Side-chain changes in a nanobody designed against the copper chaperone PCu(A)C

A loop aspartate stands out among the methionines and histidines of the site examined here, on the copper chaperone PCu(A)C from a Gammaproteobacteria bacterium. The binder is a nanobody (VHH) of 114 residues. Binding was never measured, and every structure and effect described is a computational prediction.

Target sequence, possibly a single domain of the protein: MKSFLLSLLLCSWSLLACADPAIQVENAWVREAPPGAQMMAAYMTLKNTGSSDVTLENITSPTFRMVMLHKSVIVDGVARMSHQDSLPIPAGTSVALEPGSYHLMMPAPEQRLHSGDLVEFNLQFADGGTVRVQAIVRKKP

Starting binder sequence: QVQLVESGGGLVQAEGSLRLSCLVSGDILDYMVLGWYRQAPGKQREFVARIEFFGFIEYADSVRGRFTISKDNSKKTLYLQMGSLQPEDTAVYYCRLRNRGIYWGQGTQVTVSS

Modelled complex:
Amino acid sequence: MKSFLLSLLLCSWSLLACADPAIQVENAWVREAPPGAQMMAAYMTLKNTGSSDVTLENITSPTFRMVMLHKSVIVDGVARMSHQDSLPIPAGTSVALEPGSYHLMMPAPEQRLHSGDLVEFNLQFADGGTVRVQAIVRKKP
Amino acid sequence: QVQLVESGGGLVQAEGSLRLSCLVSGDILDYMVLGWYRQAPGKQREFVARIEFFGFIEYADSVRGRFTISKDNSKKTLYLQMGSLQPEDTAVYYCRLRNRGIYWGQGTQVTVSS
Repeated sequence: MKSFLLSLLLCSWSLLACADPAIQVENAWVREAPPGAQMMAAYMTLKNTGSSDVTLENITSPTFRMVMLHKSVIVDGVARMSHQDSLPIPAGTSVALEPGSYHLMMPAPEQRLHSGDLVEFNLQFADGGTVRVQAIVRKKP
Repeated sequence: QVQLVESGGGLVQAEGSLRLSCLVSGDILDYMVLGWYRQAPGKQREFVARIEFFGFIEYADSVRGRFTISKDNSKKTLYLQMGSLQPEDTAVYYCRLRNRGIYWGQGTQVTVSS
């Protein structure tokens, strides 16, 4: 009786503490950089399967000293980058971080990454929710 | 812990100039993004200028050509040189530092009279 009730409470608390089920991350990868590159890029698709709008506010990784959200735009035939403080993801929509659009930028780590290596990203949302993402290093999509 | 202290705000007439400073103290990582934001009464806080690592600089369109962001690493100080000030530039100006975390200063008031 008492042990069963404690197990039910722990299960209930664990369900409430699970990663936000409203955000699904798909096709996460890091582009392998050539030798000597100072910056690396990462890509993924963020899918809001929930009924509420969410906003991505910060991204961290134990692999990288900093992770930045940038948007590529073309101005007068020249590609430019614009830092994004946050990324809104409306309910029921997807936002693709892909080459030529939104993407993550990170300073290259001191120890070089190679195709097949795994990288963790931690996504932090305005509502306090977090999502852990595993990305693979590869040369192309 | 990182602390940011803004200074240099005040009252200035239109077309005037001000230089804001932001002293950065505490446990600072190798890579950081430093920026200025502002908030006018009844409006949301908006981006003004930022310096990314490797020196990349970005300005809001409303201030491009009038404001200059810079830093002095030896003094741990971020600057905003504001020229050709207009009444629309009236706001509380905030310094922001981003590394793994996000840190804000307390703000400094800039008031531009016509």

Numbering runs sequentially along each chain and follows no antibody scheme. The aspartate is target D85, which the starting binder meets with Y37, R50 and R96. Binder CDR1 and CDR2 cover target M66 and P107, CDR2 also reaches target H70, S82 and H83, and CDR3 lies against target N58. Each variant is made from and compared with the baseline, meaning the best design so far. All changes are in the binder.

(1) The variant with E52R in CDR2 and R98P in CDR3 has far lower predicted affinity than the baseline. E52 originally hydrogen-bonds to target H70 and rests against H83, while R98 hydrogen-bonds to target N58 and the V67 backbone. The variant cannot be placed reliably on the target. Charge reversal beside the histidines and proline's inability to donate hydrogen bonds could each contribute.

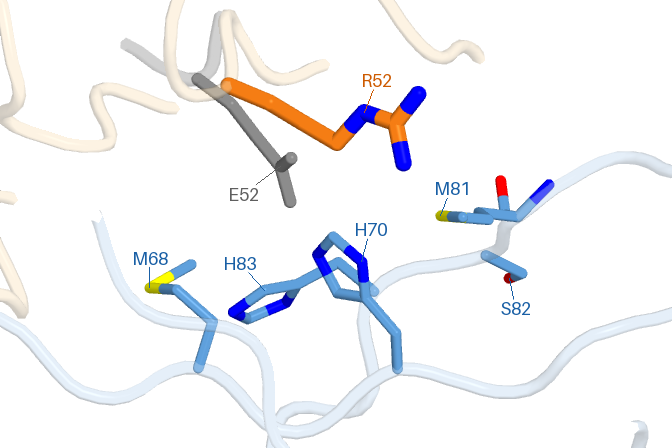
E52R, laid onto the earlier design's pose near target H70 and H83, with the old side chain gray, the new one orange and target residues blue. Each close-up shows one of several predicted models, with close polar atoms joined by dashes; the description keeps to bonds found in a majority of the models.

(2) Against the baseline, R96K with R98P, both in CDR3, is predicted to bind worse. K96 keeps the salt bridge to target D85, but P98 gives up the bonds to target N58 and V67 and only grazes M66. Binder V33 and F53 also leave target M66, while binder M32 moves onto it. Proline is the likelier cause, although neither change is tested alone.

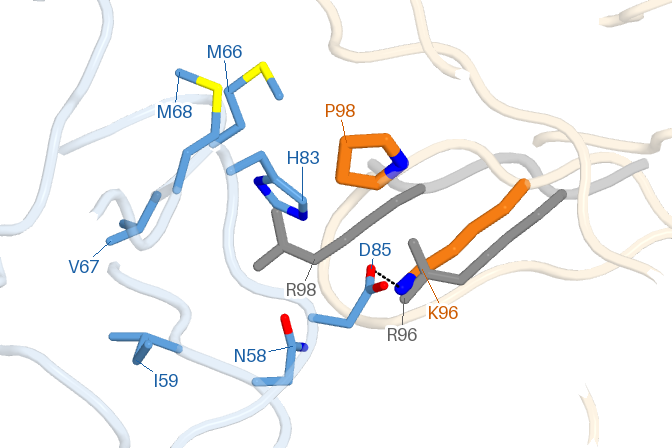
R98P and R96K with target N58, M66, V67 and D85.

(3) Combining F53I in CDR2 with R96Y seems, in the model, to hurt binding greatly. In the baseline, F53 lies against target M39, M66, M68 and P107, a nonpolar patch suited to an aromatic ring, and R96 pairs with target D85. The variant removes both ring and charge and has no dependable binding mode, so the two effects cannot be separated.

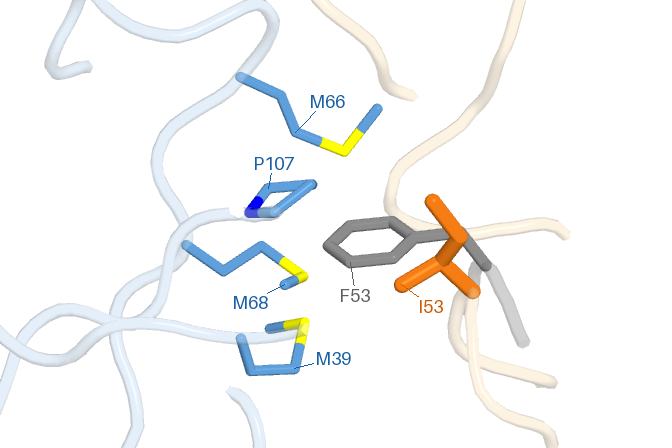
F53I with target M39, M66, M68 and P107.

(4) Once R96F is made, the computed interaction with the target is weakened. The salt bridge to target D85 disappears, and F96 finds no lasting partner. Binder R100 and I102 lose contacts with target N58, and binder R64 comes near the like-charged target R80. A neutral ring presumably cannot replace a cation opposite the aspartate.

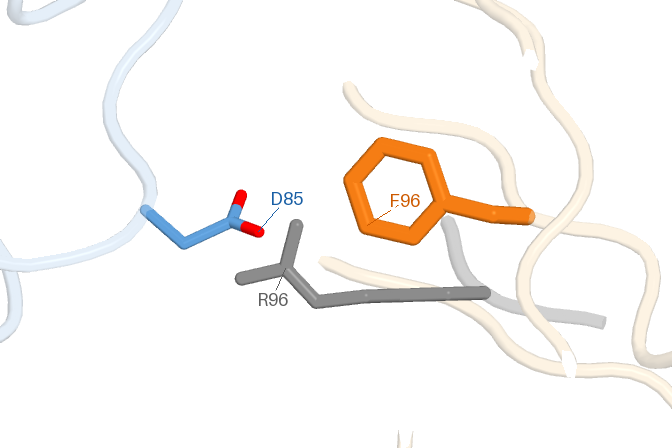
R96F with target D85.

(5) For F54D in CDR2 with R98K, the computed outcome is about level with the baseline. F54 only brushes target M39, and D54 makes no persistent contact. K98 reproduces arginine's hydrogen bonds to target N58 and the V67 backbone, as suits another long, flexible donor. Neither change is carried forward.

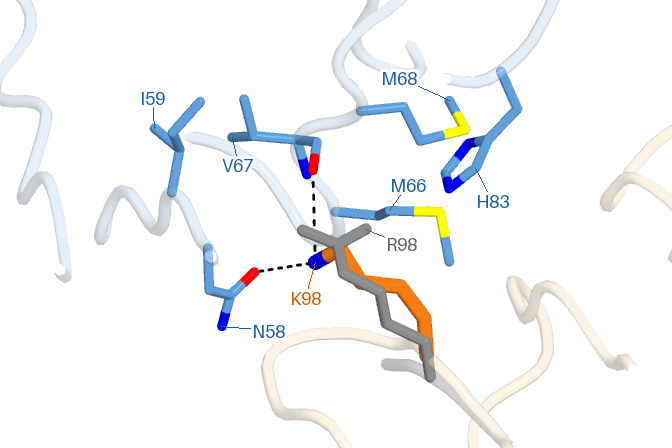
R98K with target N58 and V67.

(6) Variant R98Q has higher predicted affinity than the baseline. Q98 keeps the hydrogen bond to target N58 and exchanges the one to the V67 backbone for one to target H83. Its neutral amide can both donate and accept, which may suit a position between an asparagine and a histidine. R98Q enters the baseline.

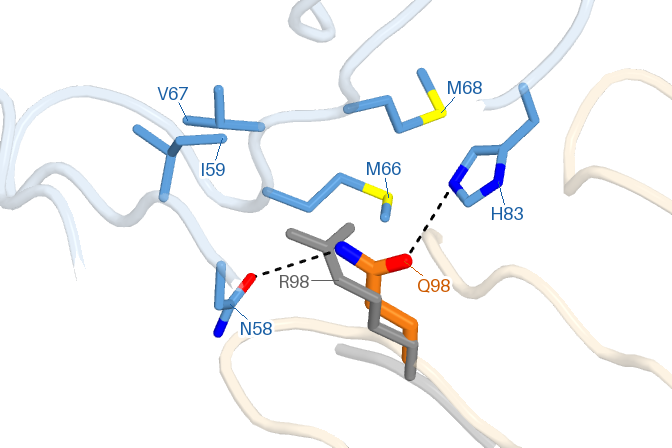
R98Q with target N58, V67 and H83.

(7) Relative to the new baseline, R50E in CDR2 is expected to bind far worse. R50 stacks against and hydrogen-bonds to target H83 and forms a salt bridge with D85. With glutamate here, the model settles on no credible complex. The change removes an ion pair and probably sets one acid against another.

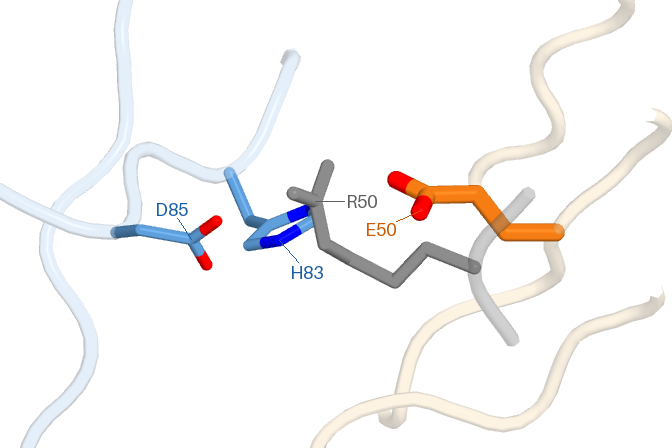
R50E with target H83 and D85.

(8) R50T appears highly damaging to predicted binding. Again no trustworthy arrangement emerges to replace the arginine's contacts with target H83 and D85. Threonine is short and uncharged, so repulsion alone cannot account for the results at this position. Arginine's reach and positive charge seem to be needed.

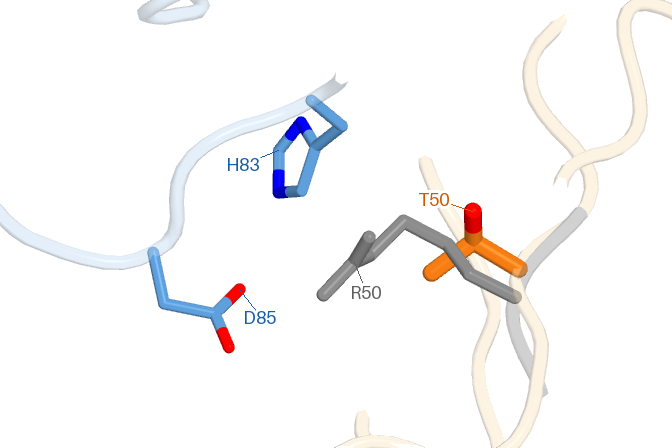
R50T with target H83 and D85.

(9) With R96L in place, the modelled interaction is severely undermined. Leucine cannot form the salt bridge to target D85, and the position of the binder becomes uncertain. Together with R96F, this suggests that the aspartate needs a cation at position 96 even when R50 is present.

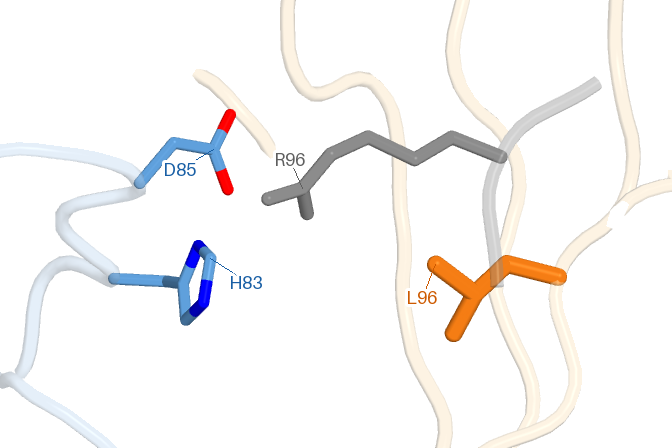
R96L with target H83 and D85.

(10) The computed effect of L29D in CDR1 is positive for binding. L29 makes only glancing contact with target R65, whereas D29 forms a salt bridge to it. The gain plausibly comes from giving this loop arginine a complementary charge in place of a little-used hydrophobic group. L29D joins R98Q in the baseline.

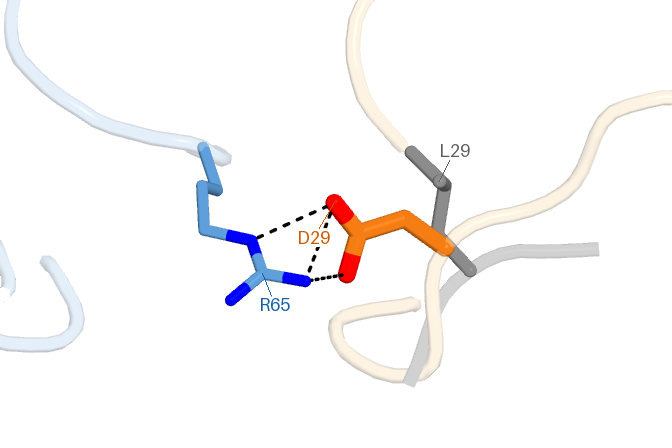
L29D with target R65.

(11) The variant carrying Y31V in CDR1 and R100L in CDR3 falls far below the baseline in predicted affinity. Y31 lies against target R65, M66 and P107, and the smaller valine no longer reaches P107. R100 hydrogen-bonds to the backbones of target S61 and F64 and, through its own backbone, to N58. L100 loses all of these, and binder Q98 also releases target N58. Either change could be responsible.

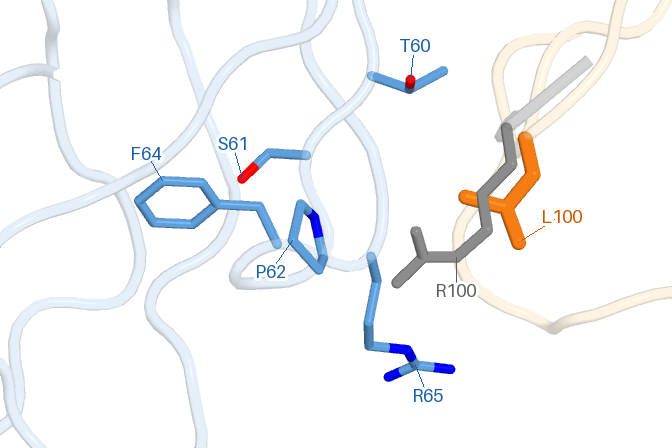
R100L with target S61, F64 and R65.

(12) Compared with the baseline, N99R in CDR3 is predicted to bind far worse. N99 just skims target M66, and R99 just skims R65 and M66, so the direct contacts explain little. Elsewhere, binder Y31 comes off target M66 and P107, and binder V33 off target H83. A bulky cation near target R65 may displace the neighbouring CDR1.

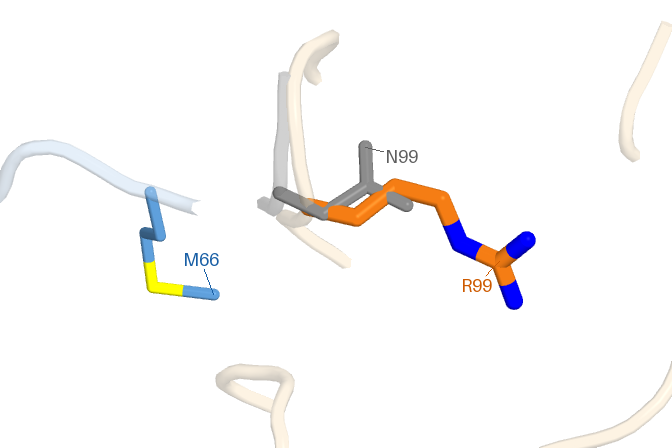
N99R with target M66.

(13) Y31R together with G101L in CDR3 looks strongly unfavourable for computed binding. The tyrosine's packing against target R65, M66 and P107 gives way to a positive charge beside R65. G101 is only marginally in contact with target N58, and L101 has no stable partner. Repulsion is a reasonable explanation, but replacing a flexible glycine may also disturb CDR3.

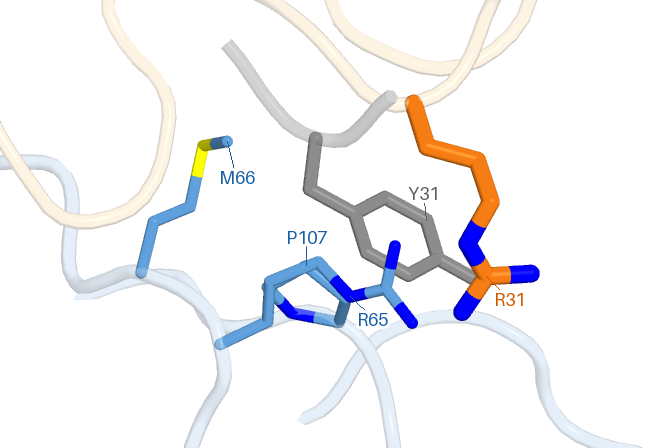
Y31R with target R65, M66 and P107.

(14) When Y31L is made alone, the predicted interaction is weakened. L31 still touches target R65 and P107 but loses M66, and binder F54 leaves target M68. A new salt bridge from binder D30 to target R65 does not compensate. Of the residues tried here, only tyrosine spans the whole patch, which suggests that its broad ring matters.

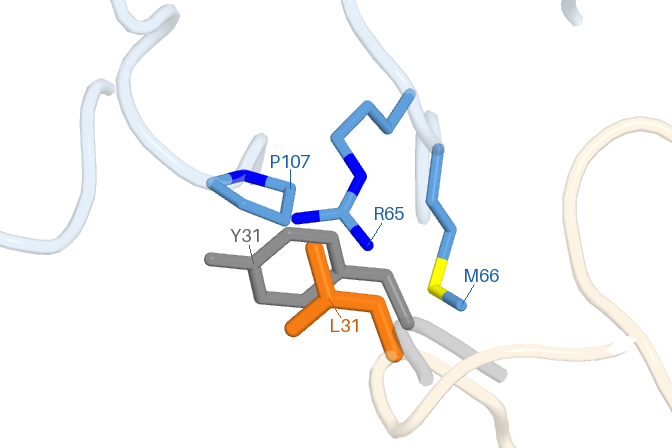
Y31L with target R65, M66 and P107.

(15) For M32F in CDR1 with F53Y, the computed outcome favours binding. F32, like M32, has only slight contact with target M66. Y53 keeps an aromatic ring against target M68 and P107 but no longer rests on M39 or M66. These contacts do not explain the gain, and neither change can be credited alone. Both enter the baseline.

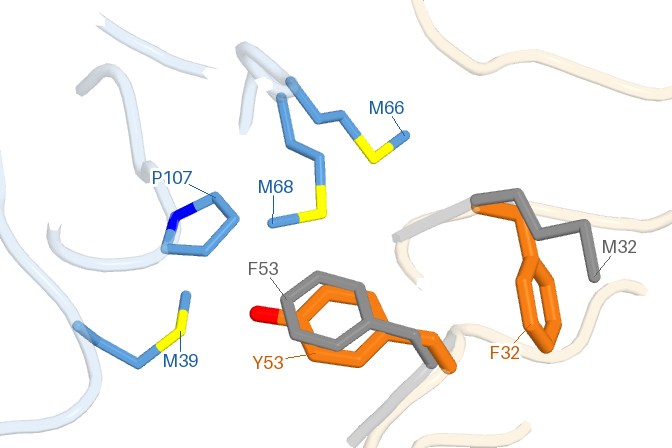
F53Y and M32F with target M39, M66, M68 and P107.

(16) Variant L34M, in CDR1, is similar to the baseline in predicted affinity. Neither side chain makes sustained contact with the target, so exchanging one hydrophobic residue for another probably leaves the interface as it is. L34 is retained.

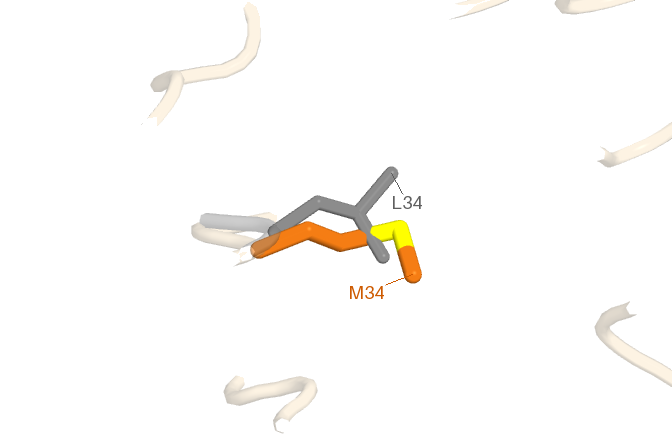
L34M, with no target residue close enough to be drawn.

(17) Set against the baseline, E58I in CDR2 is expected to bind far worse. Binder E58 hydrogen-bonds to target S82 and the H83 backbone, whereas I58 merely lies against those residues. Binder Y31 also loses target M66, and binder V33 loses target H83. Isoleucine likely covers polar groups on this strand without satisfying them. E58 is retained.

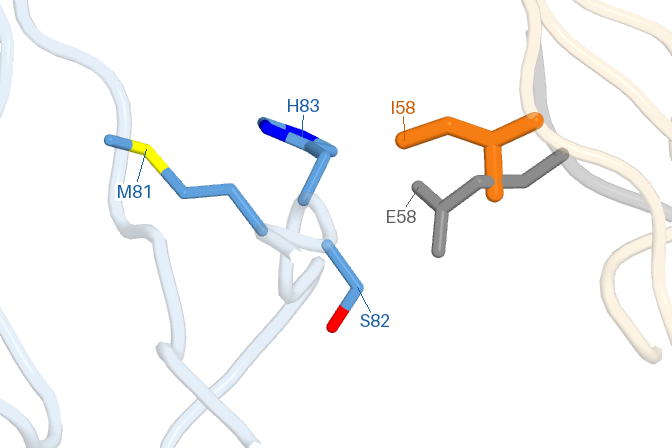
E58I with target M81, S82 and H83.

The best design overall is the variant from paragraph 15, carrying L29D, M32F, F53Y and R98Q. It is predicted to bind far better than the starting design, and its interface is modelled with confidence.

Final binder sequence: QVQLVESGGGLVQAEGSLRLSCLVSGDIDDYFVLGWYRQAPGKQREFVARIEYFGFIEYADSVRGRFTISKDNSKKTLYLQMGSLQPEDTAVYYCRLQNRGIYWGQGTQVTVSS

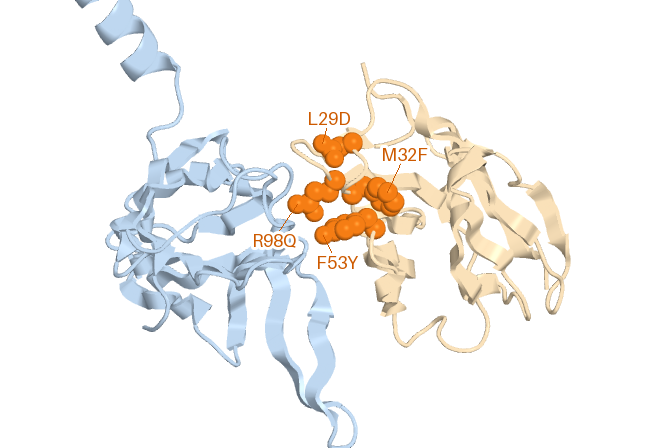
The whole final complex, with the target pale blue, the binder pale orange and side chains that differ from the start as orange spheres.

The predictions favour a binder that meets target D85 with arginines at positions 50 and 96, supported by a hydrogen bond from Y37. Around target H70, S82 and H83, they favour hydrogen-bond acceptors, supplied by binder E52 and E58. Position 98 does best with glutamine, linking target N58 and H83, and binder R100 holds the backbone of the target loop at S61 and F64. Target R65 is best matched by an acid at position 29. The nonpolar patch of target M66, M68 and P107 suits aromatic rings at positions 31 and 53, with V33 alongside. The evidence for binder E52, R100 and the ring at 53 comes only from paired changes, and Y37 and V33 are never varied.

The predictions argue against removing either cation facing target D85, replacing binder E58 with a hydrophobic residue, or shrinking Y31. Proline at position 98 and added positive charge near target R65 also appear best avoided, even at position 99, where the original side chain hardly meets the target.